The target is the bacterial large ribosomal subunit protein uL24.

Target sequence: MSRTRIRLRKGDEVIVVAGRDVGRRGKIISVDRERGRVVVAGINRVKVHQRPTQKQPHGGIVEREAPIHISNVRFWDPTAEKASRISSKRQEDGRRVRVSRASGETLEG

Starting minibinder: PYHPYYTPFYTEDEDGNPIILVEVNKGIDLEEIIEEIAEEFPDYEVTGVAENPDMPPIVLLMYDPEKAAQ

Co-folded model of the target and the binder:
């Protein structure tokens, strides 16, 4: 039985709360819900040795964001300007929406 | 579930093209495992490798529409 539902989605801004990039923020590019991993823009960048491509005709070393565990990030609430938890709330019409606990605002992901 | 020697992560590059970042478990021979990775993801091509002493090696795969059309 899953102990935690992952409420982060592609496009959410998050802040790193553990690891090398603590204190940095970025938007989520991808989420792996089964393994609890995310790729966050500008975070956990690694050097990739690439073959030549149309954009990089000589190949070379480029940086790419690598996945990090979701426990290392928290949602960043832009209204409250702080890290926040996300709740799931059922609206009157039956739809479920995400709500930032810090500001109470609905997240339309 | 995941492969006992590596863990794939499906994502996109900056242009929205499909890619896979494959983390290779510590202690696995990278040259040997790359062949297995390429076989598991036949619609993708291995285009790069990232090695960092603080992290597991990562094999980068990019979606190849020509292979997918086979």
């Amino acid at each position: 039985m899953s102990r935690t539902r992952i409420r982060l989605r592609k496009g959410d801004e998050v802040i790193v709360v553990a690891g090398r990039d603590v204190g940095r923020r970025g938007k989520i590019i991808s989420v792996d819900r089964e393994r609890g991993r995310v790729v966050v823009a500008g975070i956990n960048r690694v050097k990739v040795h690439q073959r030549p491509t149309q954009k990089q005709p000589h190949g070379g070393i480029v940086e790419r964001e690598a996945p990090i565990h979701i426990s290392n990030v928290r949602f960043w609430d832009p209204t409250a300007e702080k890290a926040s938890r996300i709740s799931s709330k059922r609206q009157e019409d039956g739809r479920r929406v995400r709500v930032s606990r810090a500001s109470g605002e609905t997240l339309e992901g | 579930p995941y492969h006992p020697y590596y863990t794939p992560f499906y994502t996109e590059d900056e242009d929205g093209n499909p890619i896979i970042l494959v983390e290779v478990n510590k202690g696995i021979d990278l040259e040997e495992i790359i062949e297995e990775i390429a076989e598991e993801f036949p619609d993708y091509e291995v285009t790069g490798v990232a090695e960092n002493p603080d992290m597991p090696p990562i094999v980068l795969l990019m979606y190849d529409p020509e292979k997918a059309a086979q």

Every structure and every effect on binding described here is computed by a prediction model, not measured in a laboratory.

## Position 13

What does phenylalanine in place of the binder's Asp13 do? The variant ranks worse than the starting design, which remains the reference. Asp13, on the first strand, only grazes the target's Arg64, yet with phenylalanine the model cannot place the binder confidently. So faint a contact does not explain the loss.

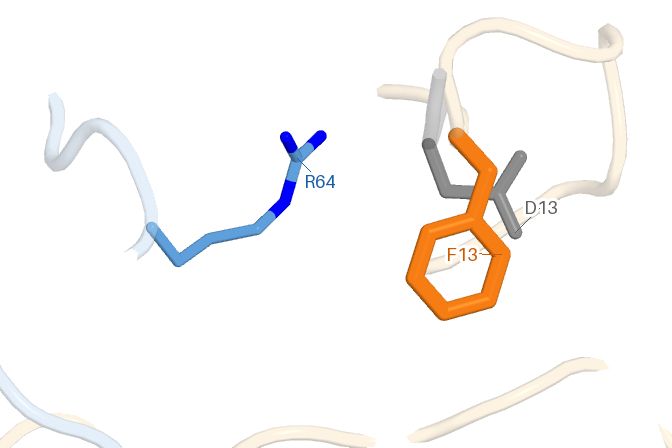
Phenylalanine (orange) in place of Asp13 (gray), laid onto the reference pose, with the target's Arg64 (blue). Here and below, any dashes link polar atoms that lie close in one sampled model; a bond that most other predictions lack is treated as absent in the text.

## Positions 14 and 54

How about aspartate in place of Glu14 and glycine in place of Asp54? Predicted affinity is about the same, so neither is kept. The original loop residues brush the target's Arg64 and Arg20, respectively. Asp14 now sits near the target's like-charged Glu65 and Gly54 makes no lasting contact, apparently at little cost.

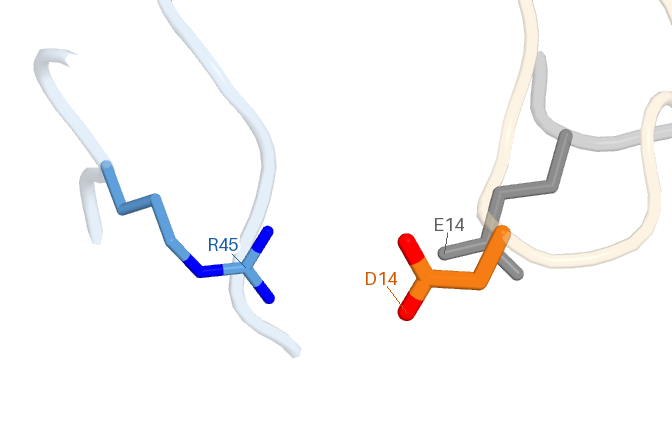
Aspartate in place of Glu14, with the target's Arg45.

## Methionine at 9

What happens with methionine in place of Phe9? Computed binding goes up, and this variant becomes the reference. From the first strand, both side chains rest against the target's Ser30, Val31, Asp32, Arg37, Val38, Val39 and Pro67. Since the partners are unchanged, the gain may come from fit: flexible methionine could follow this surface more closely than a rigid ring.

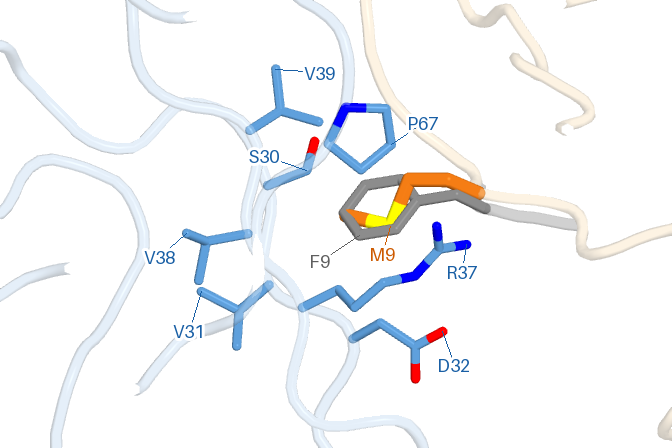
Methionine in place of Phe9, with target residues including Val31, Val38, Val39 and Pro67.

## Leucine at 9

And leucine in place of Met9? This variant is far less likely to bind, by the model. Methionine lies across the patch around the target's Val39, whereas leucine yields no reliable binding arrangement. Both are hydrophobic, so leucine's shorter, branched shape is the likely problem.

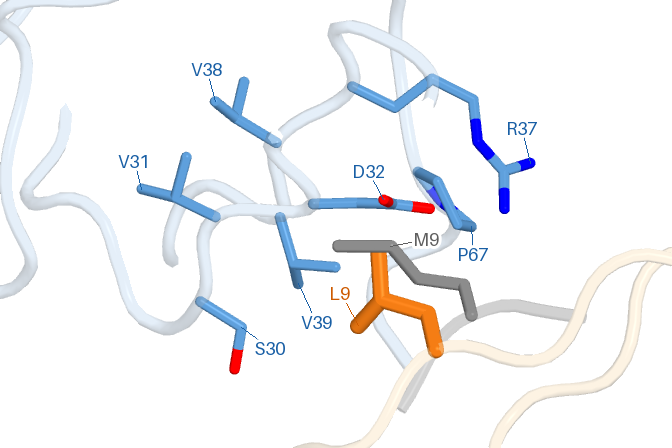
Leucine in place of Met9, with the target patch around Val39 and Pro67.

## Position 55

Does glutamine in place of Met55 matter? It is predicted to be harmless, but brings no gain and is not kept. The loop methionine leans on the target's Val46, while glutamine only skims Val46, Asn44 and Arg20. That hydrophobic contact seems to contribute little.

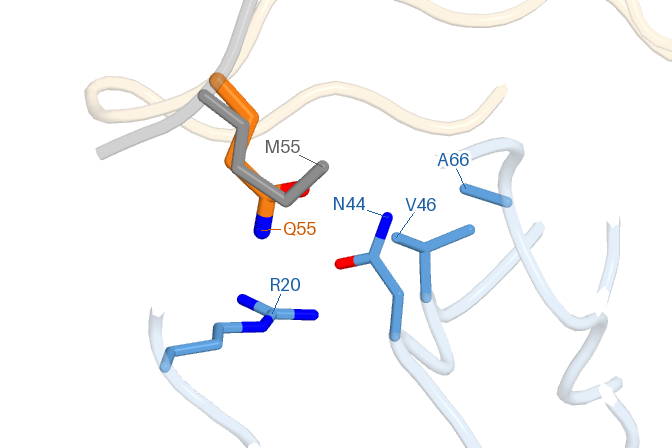
Glutamine in place of Met55, with the target's Arg20, Asn44, Val46 and Ala66.

## Positions 48 and 65

What about proline in place of Gly48 with valine in place of Pro65? The pair ranks far worse, and the binder's placement becomes uncertain. In the reference, Pro65 has no steady partner, while Gly48 lies lightly against the target between the binder's Thr47 and Val49. These third-strand neighbors form backbone hydrogen bonds with the target's Arg51 and His49. Proline may distort that pairing, though the two mutations are not tested separately.

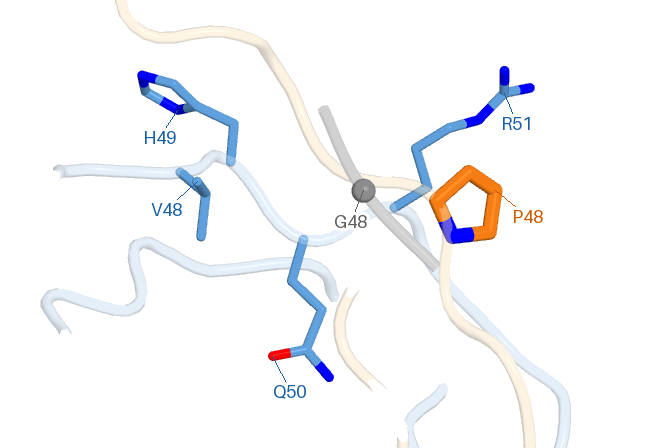
Proline in place of Gly48, with the target's Val48, His49, Gln50 and Arg51.

## Positions 5 and 62

How does the binder fare with aspartate in place of Tyr5 and arginine in place of Met62? Computed binding holds roughly level, and the reference stays. Loop position 5 has no stable contact either way. On the fourth strand, position 62 trades a glancing touch on the target's Gln50 for a spot near its Arg64, where any repulsion appears minor.

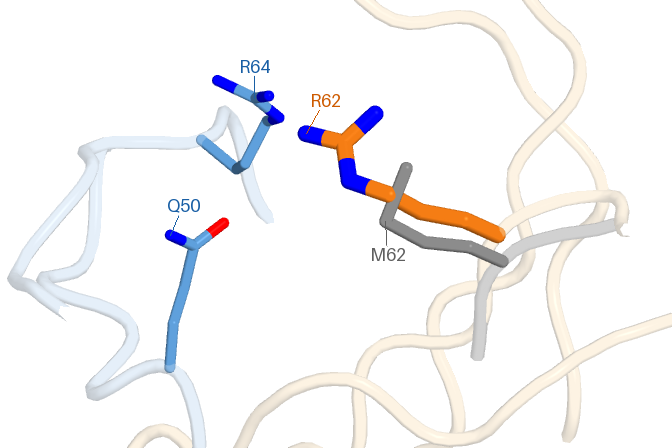
Arginine in place of Met62, with the target's Gln50 and Arg64.

## Position 8

What comes of tyrosine in place of Pro8? Predicted affinity is lower. Proline lightly touches the target's Asp32, Arg35 and Arg37, and tyrosine retains only the first two. Such small differences explain little; perhaps proline's rigidity helps position the binder's adjacent Met9.

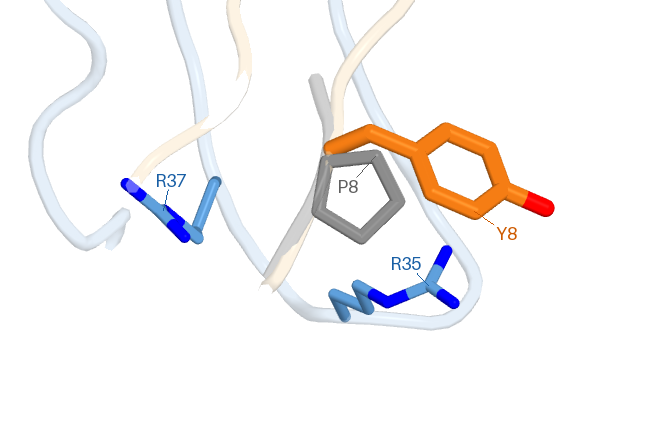
Tyrosine in place of Pro8, with the target's Arg35 and Arg37.

## Positions 13 and 45

What if the binder has leucine in place of Asp13 and aspartate in place of Glu45? Computed binding goes down sharply, with no dependable pose. The old contacts offer little explanation, since Asp13 hardly reaches the target's Arg64 and Glu45 has no regular partner. Position 13 may dislike hydrophobic residues, as phenylalanine also suggests, but either mutation could be responsible.

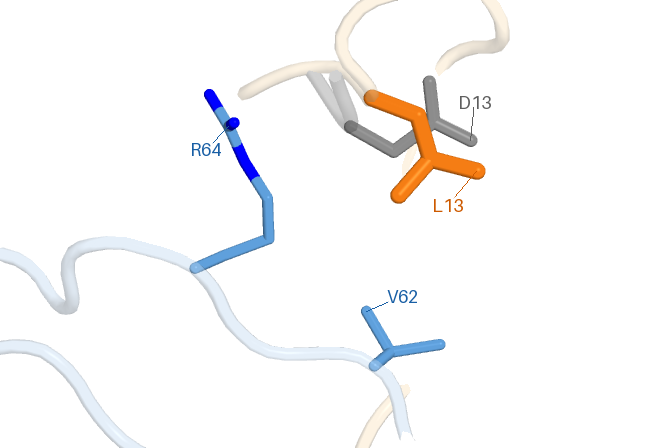
Leucine in place of Asp13, with the target's Val62 and Arg64.

## Positions 12 and 21

What do arginine in place of Glu12 and methionine in place of Leu21 do together? They are predicted to be very harmful, leaving the complex poorly defined. In the reference, Glu12 forms a salt bridge with the target's Lys10, and Leu21 skims the target's Glu65, Ala66 and Pro67. Reversing the charge plausibly turns attraction into repulsion, although Met21 may contribute too.

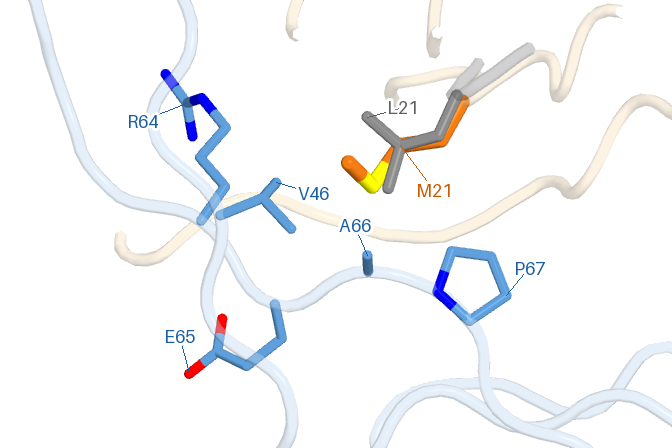
Methionine in place of Leu21, with target residues including Glu65, Ala66 and Pro67.

## Position 62

What does arginine in place of Met62 do alone? The variant ranks about the same and is set aside. Methionine's faint contact with the target's Gln50 disappears and arginine finds no steady partner, suggesting a peripheral position.

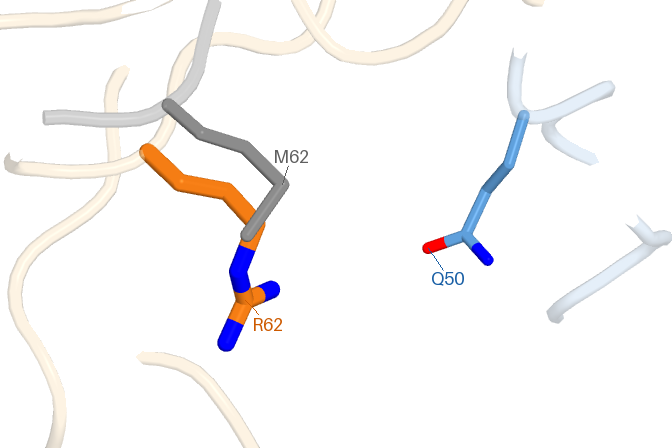
Arginine in place of Met62, with the target's Gln50.

## Position 46

How does tyrosine in place of the binder's Val46 compare? Predicted affinity is essentially unchanged, so valine stays. Both residues hydrogen-bond to the target's Arg51 through the third strand's backbone. Tyrosine also lies against that arginine, but the extra contact seems to add little.

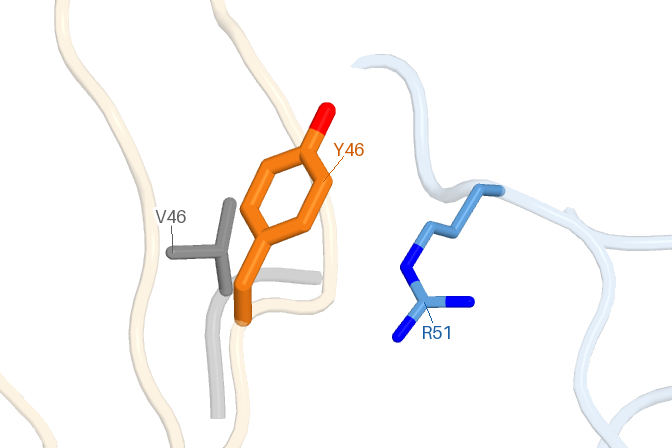
Tyrosine in place of the binder's Val46, with the target's Arg51.

## Positions 12 and 45

What follows from glutamine in place of Glu12 and serine in place of Glu45? The model finds this variant less likely to bind. Neutral Gln12 loses the salt bridge and merely brushes the target's Lys10 and Ser30, while position 45 has no consistent contact before or after. The missing charge at 12 is the likelier cause, though it is not isolated.

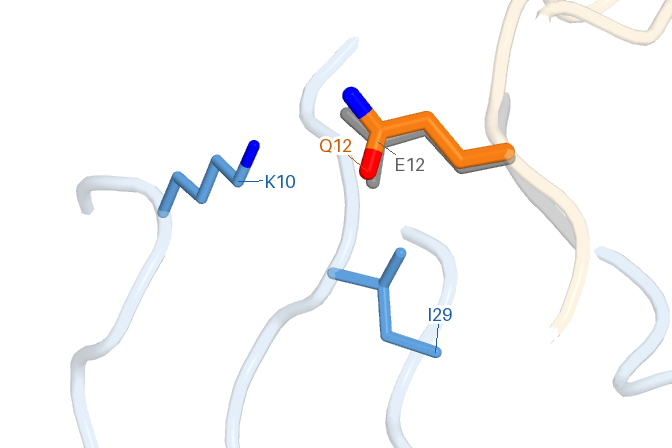
Glutamine in place of Glu12, with the target's Lys10 and Ile29.

## Isoleucine at 9

Where does isoleucine in place of Met9 land? It ranks far worse. Methionine's broad contact around the target's Val39 gives way to an uncertain pose. As with leucine, a short, branched side chain may be unable to lie where methionine or phenylalanine can.

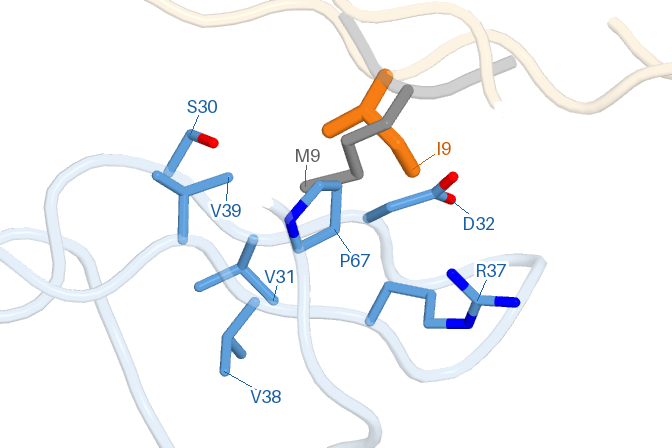
Isoleucine in place of Met9, with the target patch around Val39 and Pro67.

## Positions 1 and 9

What about isoleucine in place of Pro1 plus glycine in place of Met9? Predicted affinity is much lower, and no trustworthy complex emerges. In the reference, Pro1 makes a backbone hydrogen bond to the target's Arg35, and Met9 covers the patch around its Val39. Glycine has no side chain to offer there, a plausible cause, though Ile1 may share the blame.

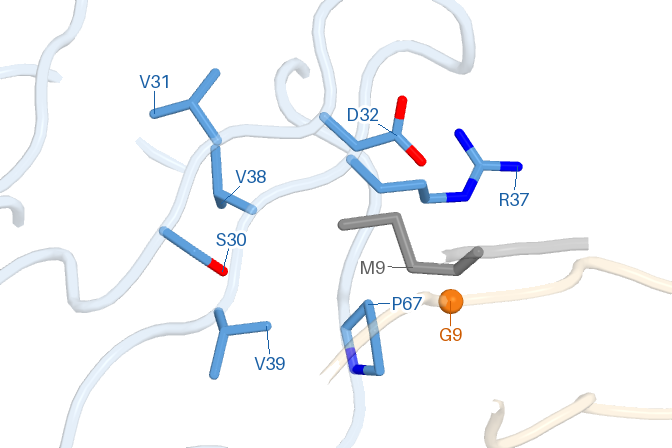
Glycine in place of Met9, with target residues including Val31, Val38 and Val39.

## Position 19

What is the effect of tyrosine in place of Ile19? Computed binding goes down. On the second strand, isoleucine just reaches the target's Arg64, whereas tyrosine presses against it. More contact is not automatically better, and the contacts leave this loss unexplained.

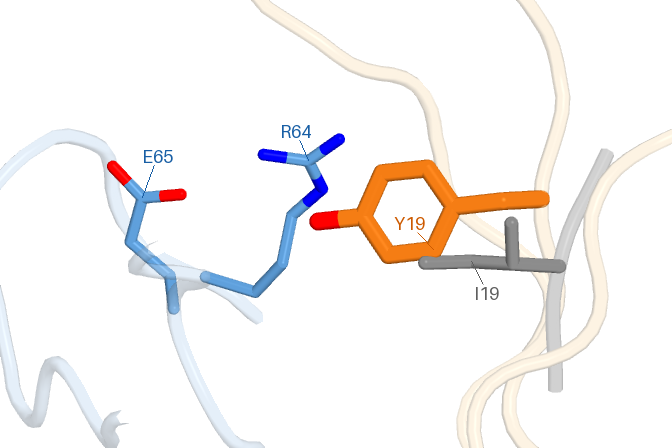
Tyrosine in place of Ile19, with the target's Arg64 and Glu65.

## Position 23

And tyrosine in place of Glu23? The mutation is predicted to be severely harmful. Glu23, on the second strand, forms a salt bridge with the target's Arg37; with tyrosine, the model cannot settle on a pose. Lost charge, added bulk or both could account for it.

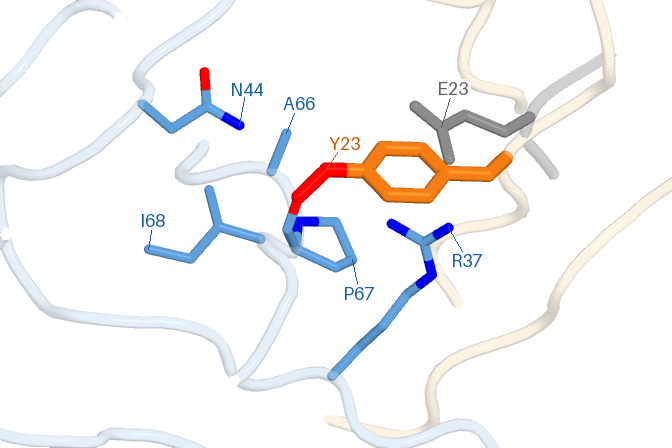
Tyrosine in place of Glu23, with target residues including Arg37, Asn44 and Pro67.

## Positions 52 and 60

What happens with histidine in place of Asn52 and glutamate in place of Leu60? The variant ranks far better and becomes the reference. Loop position 52 loses a faint contact with the target's Val46. On the fourth strand, Glu60 keeps leucine's contact with the target's Val48 while adding a hydrogen bond to Gln50 and a salt bridge with Arg64.

Elsewhere, the binder's Ile19 and Leu21 now settle against Arg64, and its Thr11 loses a hydrogen bond to the target's Ser30. Glutamate's nonpolar stem and charged tip seem well suited to this mixed surface, but neither mutation is tested alone, so the gain belongs to the pair.

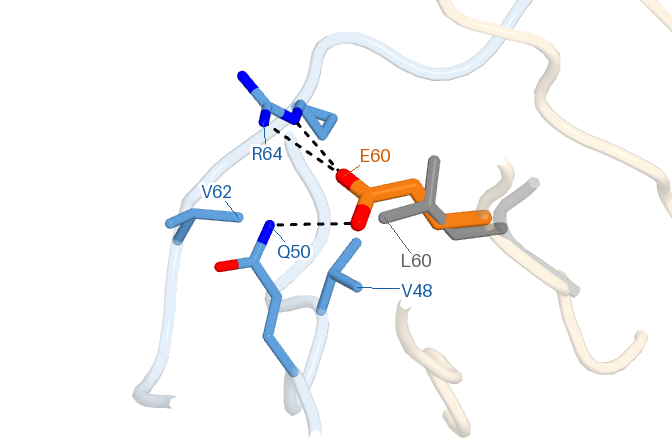
Glutamate in place of Leu60, with the target's Val48, Gln50, Val62 and Arg64.

## What the predictions favor

The best design carries Met9, His52 and Glu60, and ranks far better than the start.

Its sequence: PYHPYYTPMYTEDEDGNPIILVEVNKGIDLEEIIEEIAEEFPDYEVTGVAEHPDMPPIVELMYDPEKAAQ

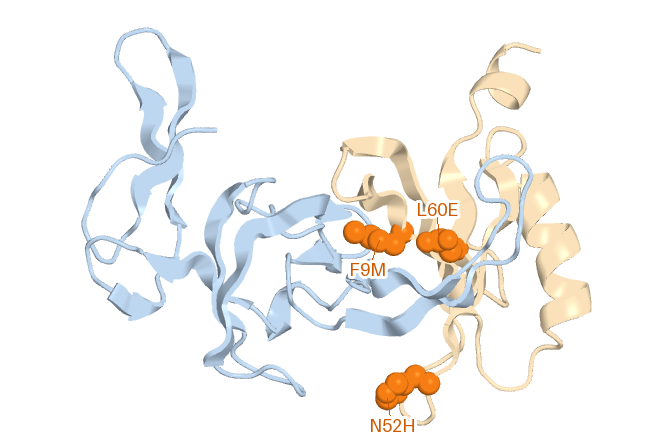
The final complex, with the target pale blue, the binder pale orange, and its Met9, His52 and Glu60 side chains as orange spheres.

The predictions favor acidic side chains facing this target's basic ones: the binder's Glu12, Glu23 and Glu60 pair with Lys10, Arg37 and Arg64, respectively. At binder position 9 they favor long, flexible methionine over phenylalanine, and strongly over leucine or isoleucine. The modelled interface also rests on backbone hydrogen bonds from binder positions 46, 47 and 49 to the target's Arg51 and His49, which argues for strand-friendly residues there and against proline at 48.

They disfavor removing the binder's charges at 12 or 23, putting hydrophobic residues at 13, and adding tyrosine at 8 or 19, although the evidence at 12, 48 and 60 comes only from paired mutations.